How does a small helical protein grip the face of a β-sheet? The target here, a bacterial ChrR-like cupin domain-containing protein, offered strands on which greasy side chains lay among threonine hydroxyls, with a glutamate in a nearby loop. Covering nonpolar surface is generally favorable, but any polar group that loses its water in the process needs a new partner.

The target sequence was: MTTTLHRLFGATVLTLLLTATGAYSEPLEASRLTPDELKWVVMPNGVARAYLAGDDKKPGVYAYLARIPANFKNLPHWHPDERVVTVISGTMYIGYGEQFDEGRLKALPAGSFWTEPAKQAHFTWAKTGEVVIYVVGMGPSGTTQVAPAGEKQ

The starting design, a 67-residue minibinder, was: DDVTADGFTKKERRANVRAAMQGVRQMLRRYERKAAAGGPDAEEDRQMAALLRQMLAVLQRMEKKLQ

The predicted pose of the binder on its target:
């Protein structure tokens, strides 16, 4: 009477499956919009935006138009992301620094461009009328206001 | 040549557009190099380059209107 010992092995090579658990950006979708198809949303500060691509509150690239009311001053502030901006219409007055200083403003007419390096403070003024700008950046973005110098004096 | 309310001549606006196009091209080349180098942000770098190409195309049209 012969007892056969069965060795059941699956030497299963346990493949380590890396679960991809990272944030990822949505692919840039194909889009073609006429001016009449833009959806303008007015922000609490009176600036209007129309998104062309993405969402600046989410990871991934974004692009929007902003309509800045005449005489609007955007006091010194910065963004966590690098942004590239062109002027579509009007003239934007822009300076860099932590204090609003009219002497440091440069007038940028339609067709001009400026950069907003990550966390570098800047300020703007729509001094001579409404301005439309085209903003491109890498979300998530945000706006941090710089404390006014007079608040500590 | 028309002069804007801010005193910019057509010639001055054309020069500003050309300078802006050069600046946008430099940023575009930067993101193209970052994307080609690879790494965890390569897809986002490609998408940024695509948006900068659109911005450049807008500026090119503005330049033509200032001829």
């Amino acid at each position: 009477m012969t007892t056969t010992l069965h060795r059941l092995f699956g030497a299963t090579v346990l493949t380590l499956l890396l679960t991809a658990t990272g944030a990822y950006s949505e692919p840039l979708e194909a889009s073609r919009l006429t001016p009449d198809e833009l959806k303008w949303v007015v922000m609490p500060n009176g600036v209007a935006r129309a998104y062309l691509a993405g969402d600046d509150k989410k990871p991934g690239v974004y692009a929007y138009l902003a309509r800045i009311p005449a005489n609007f001053k955007n006091l010194p502030h910065w963004h966590p992301d690098e942004r590239v901006v062109t002027v579509i219409s009007g003239t934007m007055y822009i300076g860099y620094g932590e204090q609003f200083d009219e002497g440091r403003l440069k007038a940028l007419p339609a067709g001009s461009f400026w950069t907003e390096p990550a966390k570098q403070a800047h300020f703007t003024w729509a001094k001579t009328g409404e301005v439309v700008i085209y903003v491109v950046g890498m979300g998530p973005s945000g706006t941090t206001q710089v404390a006014p110098a007079g608040e500590k004096q | 040549d028309d002069v804007t309310a801010d005193g910019f001549t057509k010639k001055e606006r054309r020069a500003n557009v050309r300078a802006a196009m050069q600046g946008v091209r430099q940023m575009l080349r930067r993101y193209e190099r970052k994307a080609a180098a690879g790494g965890p942000d390569a897809e986002e770098d490609r998408q940024m380059a695509a948006l900068l190409r659109q911005m450049l195309a807008v500026l090119q049209r503005m330049e033509k209107k200032l001829q």

All structures and outcomes here were computed from models of the interface, and none was measured. The binder met the target with two helices and a loop. A script chose the binder's mutations, making each variant from the best design so far, the incumbent.

## Variant 1: Glu44Met + Ala50Glu

In helix 2, Glu44 hydrogen-bonded to target Ser25 and lay against target Met138, while Ala50 grazed target Leu28. Computed binding went up, and this became the incumbent. Met44 gave up the hydrogen bond but kept target Met138, which binder Tyr31 now also touched, and Glu50 rested on target Leu28. Better packing probably helped, though neither mutation was tested alone.

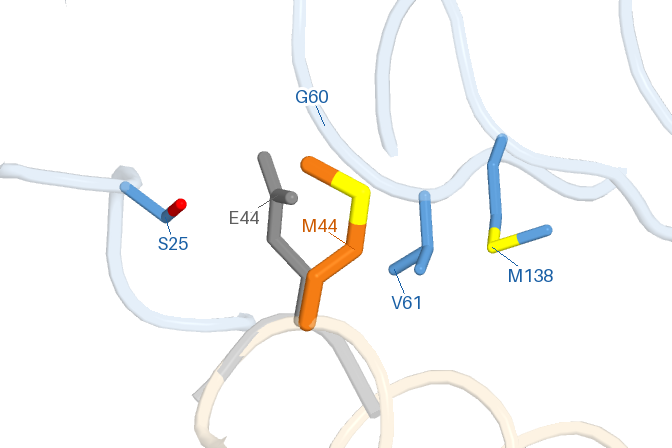
Glu44Met near target Ser25 and Met138, with the old side chain gray, the new one orange and target residues blue. In every panel, a dashed line is a polar contact in that particular model; some don't hold up in repeat predictions, and the text doesn't count them.

## Variant 2: Asp6Arg + Arg30Ser + Gln47Met

Asp6, in the loop, hydrogen-bonded to target Thr91 and Thr128. Arg30, in helix 1, formed a salt bridge with target Glu82, and Gln47, in helix 2, bonded to the backbone of target Glu26. The variant came out far behind in the prediction. It had no reliable placement, perhaps because three polar anchors changed together.

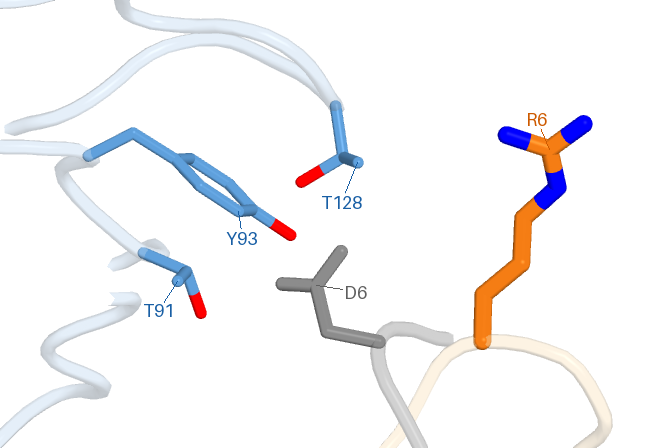
Asp6Arg, overlaid on the earlier pose, near target Thr91 and Thr128.

## Variant 3: Val58Tyr

Val58, in helix 2, leaned on target Tyr134. Computed binding hardly moved, so the incumbent stayed. The new tyrosine reached target Ile88 instead, while binder Gln47 lost its hydrogen bond and binder Leu51 lost target Ala63. The gain and losses may have cancelled.

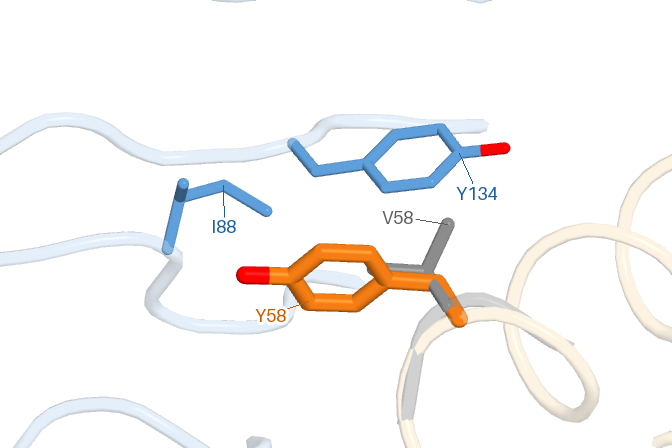
Val58Tyr with target Ile88 and Tyr134.

## Variant 4: Phe8Tyr + Gln54Phe + Leu59Tyr

Loop residue Phe8 covered target Ala107 and Pro109. In helix 2, Gln54 brushed target Tyr134, and Leu59 met target Thr86 and Gly111. This was a far poorer predicted binder and was dropped. No dependable complex emerged; two new rings on the helix may have crowded the sheet.

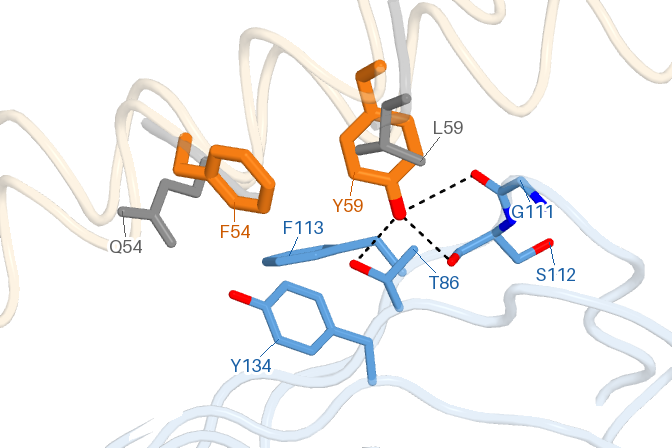
Leu59Tyr and Gln54Phe with target Thr86, Gly111 and Tyr134.

## Variant 5: Arg30Asn + Met55Asp + Leu59Thr

Met55, in helix 2, sat centrally on target Val84, Thr86, Tyr134 and Val136. Arg30 supplied the salt bridge, and Leu59 touched target Thr86 and Gly111. Computed binding fell steeply, leaving no trustworthy pose. Burying a short, charged aspartate was plausibly costly, as was giving up the arginine and leucine.

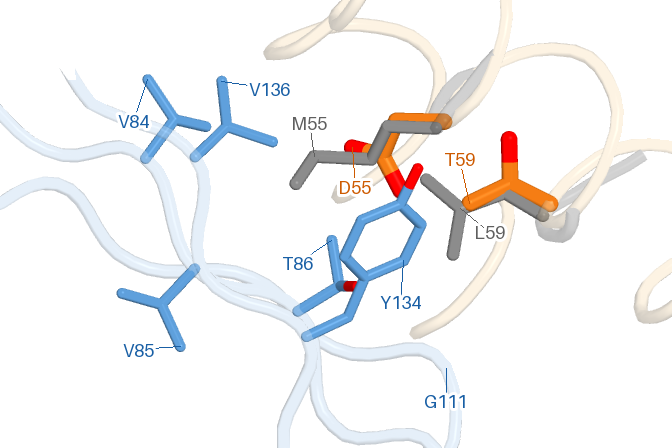
Met55Asp and Leu59Thr, overlaid on the earlier pose, near target Val84, Thr86 and Tyr134.

## Variant 6: Asp6Ser + Met44Glu + Leu51Lys

Asp6 held target Thr91 and Thr128, and Met44 touched target Met138. Leu51, in helix 2, nestled among target Leu28, Val61, Tyr62, Ala63 and Val136. The set was predicted to destabilize the complex severely, and the binder's position became uncertain. Since the starting design had tolerated Glu44, a likelier culprit was the lysine's charge in that greasy patch.

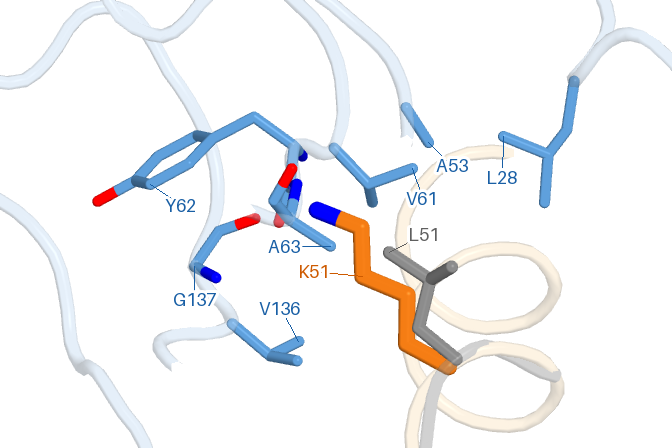
Leu51Lys, overlaid on the earlier pose, among target Leu28, Val61 and Val136.

## Variant 7: Asp6Ser + Arg30Tyr + Val58Trp

Asp6 bonded to the two target threonines, Arg30 paired with target Glu82, and Val58 touched target Tyr134. The prediction put this variant far behind. Ser6 kept its bond only to target Thr91, Tyr30 found no lasting partner, and binder Met27, Leu51 and Leu59 lost some packing. Trp58 added target Ile88, apparently too little compensation.

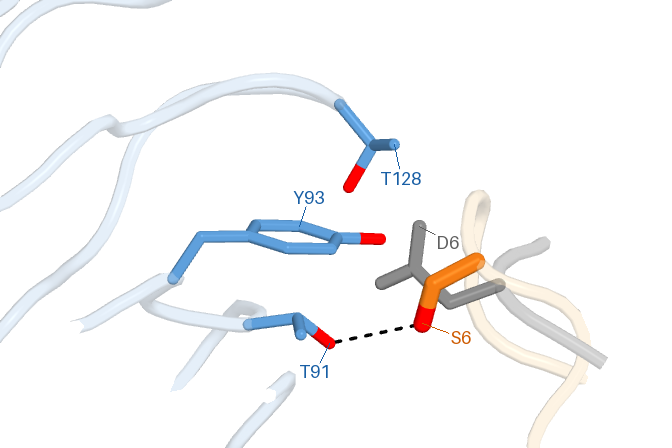
Asp6Ser beside target Thr91, Tyr93 and Thr128.

## Variant 8: Glu50Phe + Leu51Phe

Glu50 rested on target Leu28, and Leu51 filled the neighboring nonpolar patch. Computed binding went down. Phe50 kept the same partner, while Phe51 exchanged target Tyr62 for Ala53. Binder Met27 and Val58 lost target Val84 and Tyr134, respectively, suggesting that the added bulk shifted both helices.

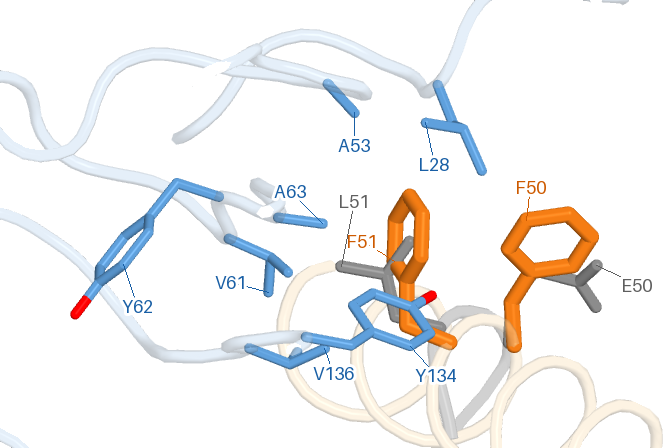
Leu51Phe and Glu50Phe with target Leu28, Ala53 and Tyr62.

## Variant 9: Ala20Ile + Tyr31Phe + Met55Leu

In helix 1, Ala20 lay against target Ser112 and Phe113, and Tyr31 hydrogen-bonded to target Glu82 while touching target Met138. Met55 occupied the middle of the site. The result was a much poorer predicted binder, without a credible docking arrangement. Crowding at position 20, the missing hydroxyl or leucine's branching could each have contributed.

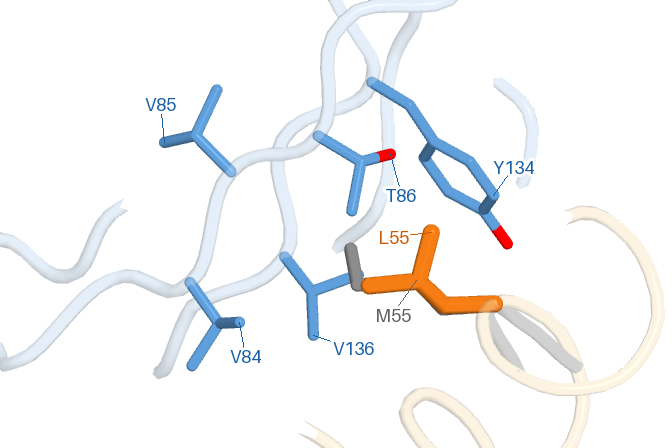
Met55Leu, overlaid on the earlier pose, near target Val84, Thr86 and Val136.

## Variant 10: Asn16His + Ala20Phe + Leu51Phe

Asn16, in helix 1, skimmed target Pro109, Gly111 and Ser112. Ala20 abutted target Ser112 and Phe113, and Leu51 sat in its patch. Computed binding dropped sharply, and no pose could be trusted. All three side chains had grown, possibly holding the helices off the sheet.

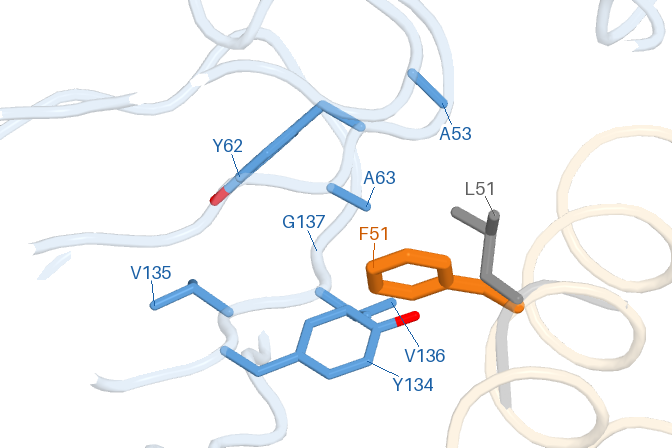
Leu51Phe, overlaid on the earlier pose, near target Ala53, Ala63 and Val136.

## Variant 11: Val24Lys + Met48Arg + Gln54Leu

Val24, in helix 1, touched target Phe113. In helix 2, Met48 covered target Val61, Val136 and Gly137, and Gln54 grazed target Tyr134. These mutations were predicted to destabilize the complex greatly. There was no reliable structure to inspect, but two positive charges facing nonpolar surface seemed the likely cause.

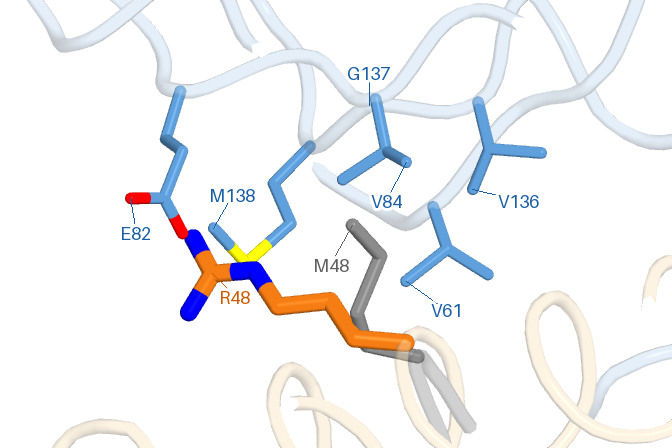
Met48Arg, overlaid on the earlier pose, near target Val61, Val136 and Gly137.

## Variant 12: Met55Lys

Met55 lay across target Val84, Thr86, Tyr134 and Val136. With this single mutation, computed binding plunged, and the binder found no convincing seat. Lysine resembles methionine in length but carries a charge, whose burial presumably went uncompensated in this sequence.

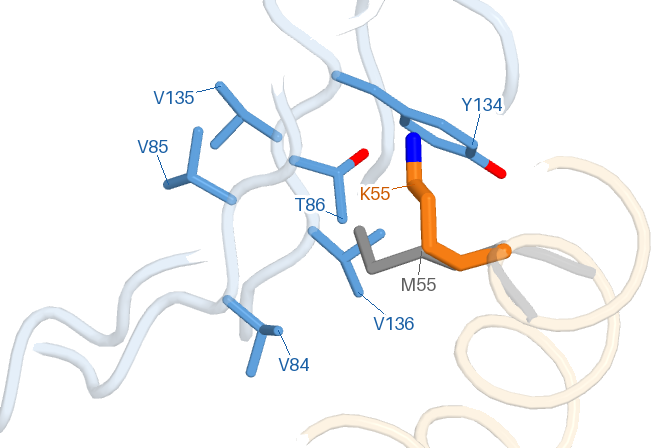
Met55Lys, overlaid on the earlier pose, near target Val84, Thr86 and Tyr134.

## Variant 13: Asp6Asn

Asp6 both touched and hydrogen-bonded to target Thr91 and Thr128. The variant came out level in the prediction and was not kept. Asn6 bonded to both threonines, though it no longer rested against target Thr128, and binder Met44 gained target Gly60. Hydrogen bonding thus seemed to matter more here than charge.

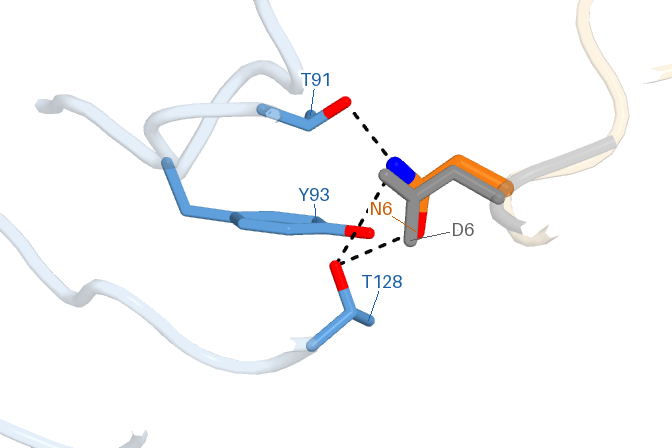
Asp6Asn beside target Thr91 and Thr128.

## Variant 14: Asn16Asp + Ala20Val + Leu51Val

Asn16 lightly touched the stretch around target Gly111, Ala20 met target Ser112 and Phe113, and Leu51 filled its patch. This variant trailed far behind in the prediction, with its placement unresolved. A new charge, extra bulk at position 20 and shorter reach at 51 were all possible causes.

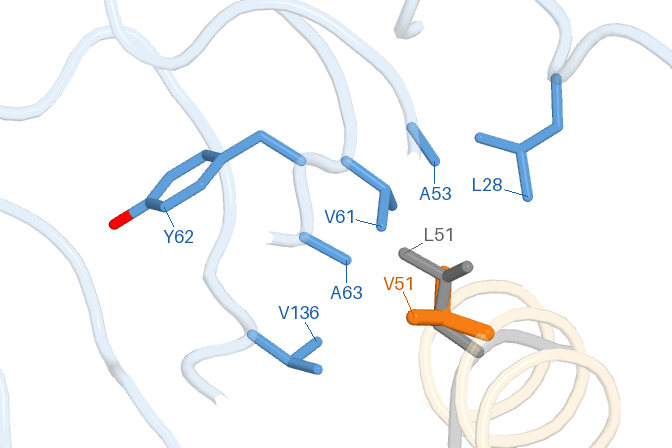
Leu51Val with target Leu28, Val61 and Val136.

## Variant 15: Leu51Val

Leu51, which contacted target Leu28, Val61, Tyr62, Ala63 and Val136, was now shortened on its own. That made a far poorer predicted binder. Valine lost target Tyr62 and Ala63, probably leaving the patch underfilled, and its lower preference for helices may have added to the cost.

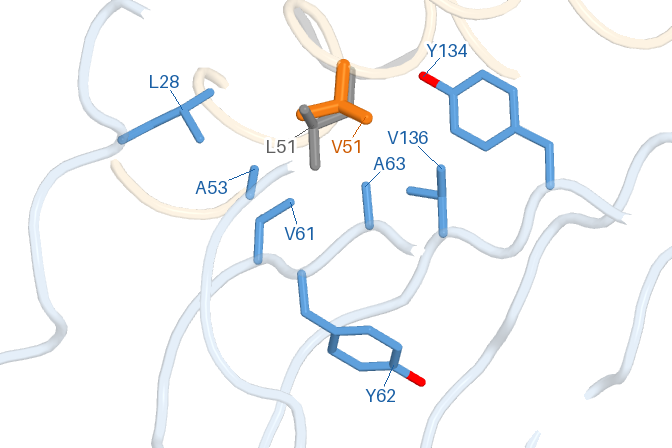
Leu51Val with target Val61, Tyr62 and Ala63.

## Variant 16: Leu51Phe

The same leucine, in the same nonpolar patch, was enlarged instead. Computed binding declined, though less than with valine. Phe51 again traded target Tyr62 for Ala53, and binder Met27, Glu50 and Val58 each lost packing. The ring apparently fitted only at the expense of other contacts.

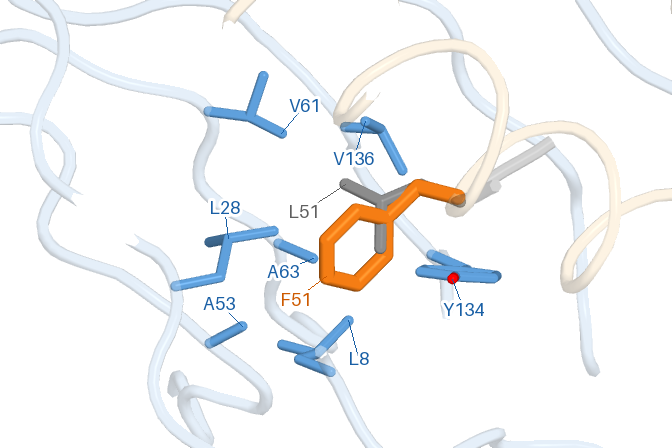
Leu51Phe with target Leu28, Ala53 and Val136.

## Variant 17: Gln54Ala

The incumbent was still variant 1, whose Gln54 only brushed target Tyr134. The alanine version came out ahead in the prediction and took over. Ala54 touched that tyrosine just as lightly, so the contacts did not explain the gain. Alanine's preference for helices may have helped.

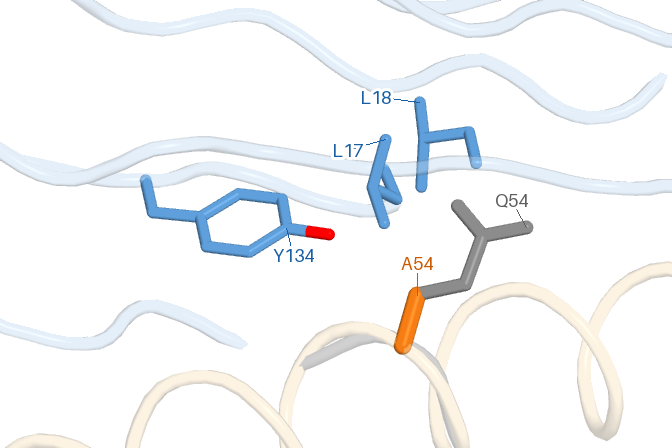
Gln54Ala near target Leu17, Leu18 and Tyr134, with the old binder overlaid on the new pose.

## Variant 18: Phe8Tyr + Ala20Gly + Met55Lys

Phe8 covered target Ala107 and Pro109, Ala20 met target Ser112 and Phe113, and Met55 spanned target Val84, Thr86, Tyr134 and Val136. Together, the mutations were predicted to stabilize the complex, and all were carried forward.

Lys55 hydrogen-bonded to target Thr86 and to the backbones of target Val84 and Tyr134. Gly20 barely reached the target, while binder Asn16 gained hydrogen bonds to the backbones of target Pro109 and Ala110. Tyr8 kept only target Pro109, and binder Asp6 lost its packing but retained its hydrogen bonds.

Why did this lysine fare so differently in variant 12? Perhaps the smaller Gly20, with Ala54 already present, let the helices settle where the charge could find partners. No single mutation could be given the credit.

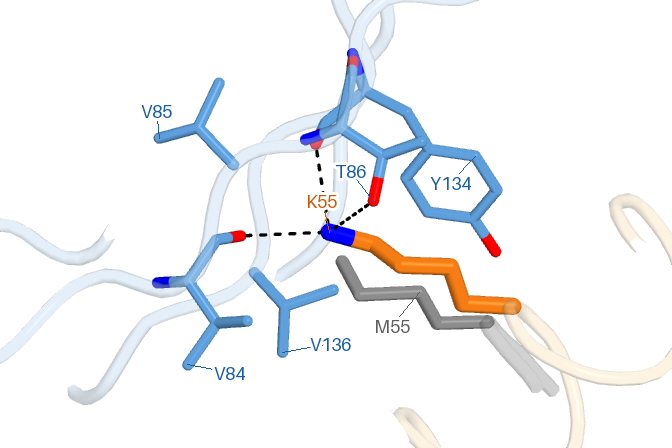
Met55Lys with target Val84, Thr86 and Tyr134.

## Variant 19: Gln26Arg + Asp45Tyr

Neither Gln26 in helix 1 nor Asp45 in helix 2 had a persistent target contact. Computed binding was essentially unchanged, and the incumbent stayed. Arg26 found no partner and Tyr45 merely grazed target Met138, so both were probably too peripheral to matter.

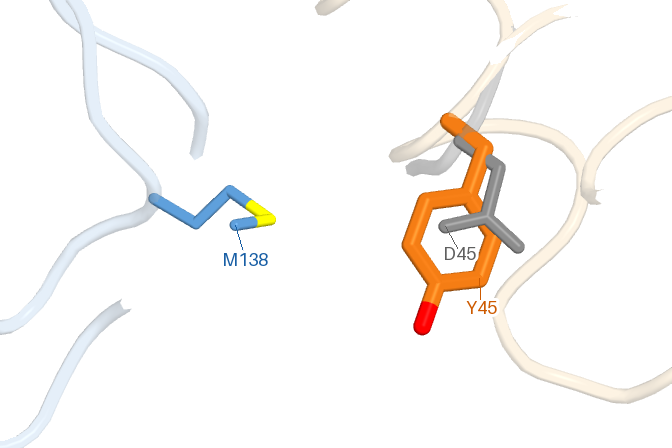
Asp45Tyr beside target Met138.

## What the target asked of a binder

Variant 18 was the best design overall, a far better predicted binder than the start, with a confidently modelled interface. It carried Phe8Tyr + Ala20Gly + Glu44Met + Ala50Glu + Gln54Ala + Met55Lys.

Its sequence was: DDVTADGYTKKERRANVRAGMQGVRQMLRRYERKAAAGGPDAEMDRQMAELLRAKLAVLQRMEKKLQ

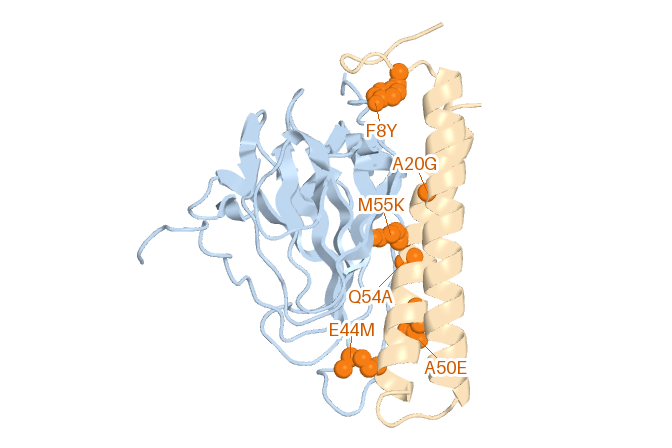
The whole final complex, with the target pale blue, the binder pale orange and side chains that differ from the start as orange spheres.

The predictions favored a closely fitted nonpolar face. Binder Met44, Met48, Leu51 and Leu52 covered the region around target Val61, Val136 and Met138, with Val24, Met27, Val58, Leu59 and Met62 of the binder extending that cover. Position 51 gave the clearest lesson: leucine suited it, phenylalanine was poorer and valine much poorer.

Around that face, the favored designs kept polar anchors: aspartate at binder position 6 for target Thr91 and Thr128, where asparagine did about as well, binder Asn16 for the target backbone, and binder Arg30 and Tyr31 for target Glu82. They had small residues at positions 20 and 54. Position 55 took methionine, or lysine in a setting where it could hydrogen-bond to the sheet.

The predictions went against combinations that stripped away those anchors, added bulk at position 20, or brought a charge onto the nonpolar surface without a partner to receive it.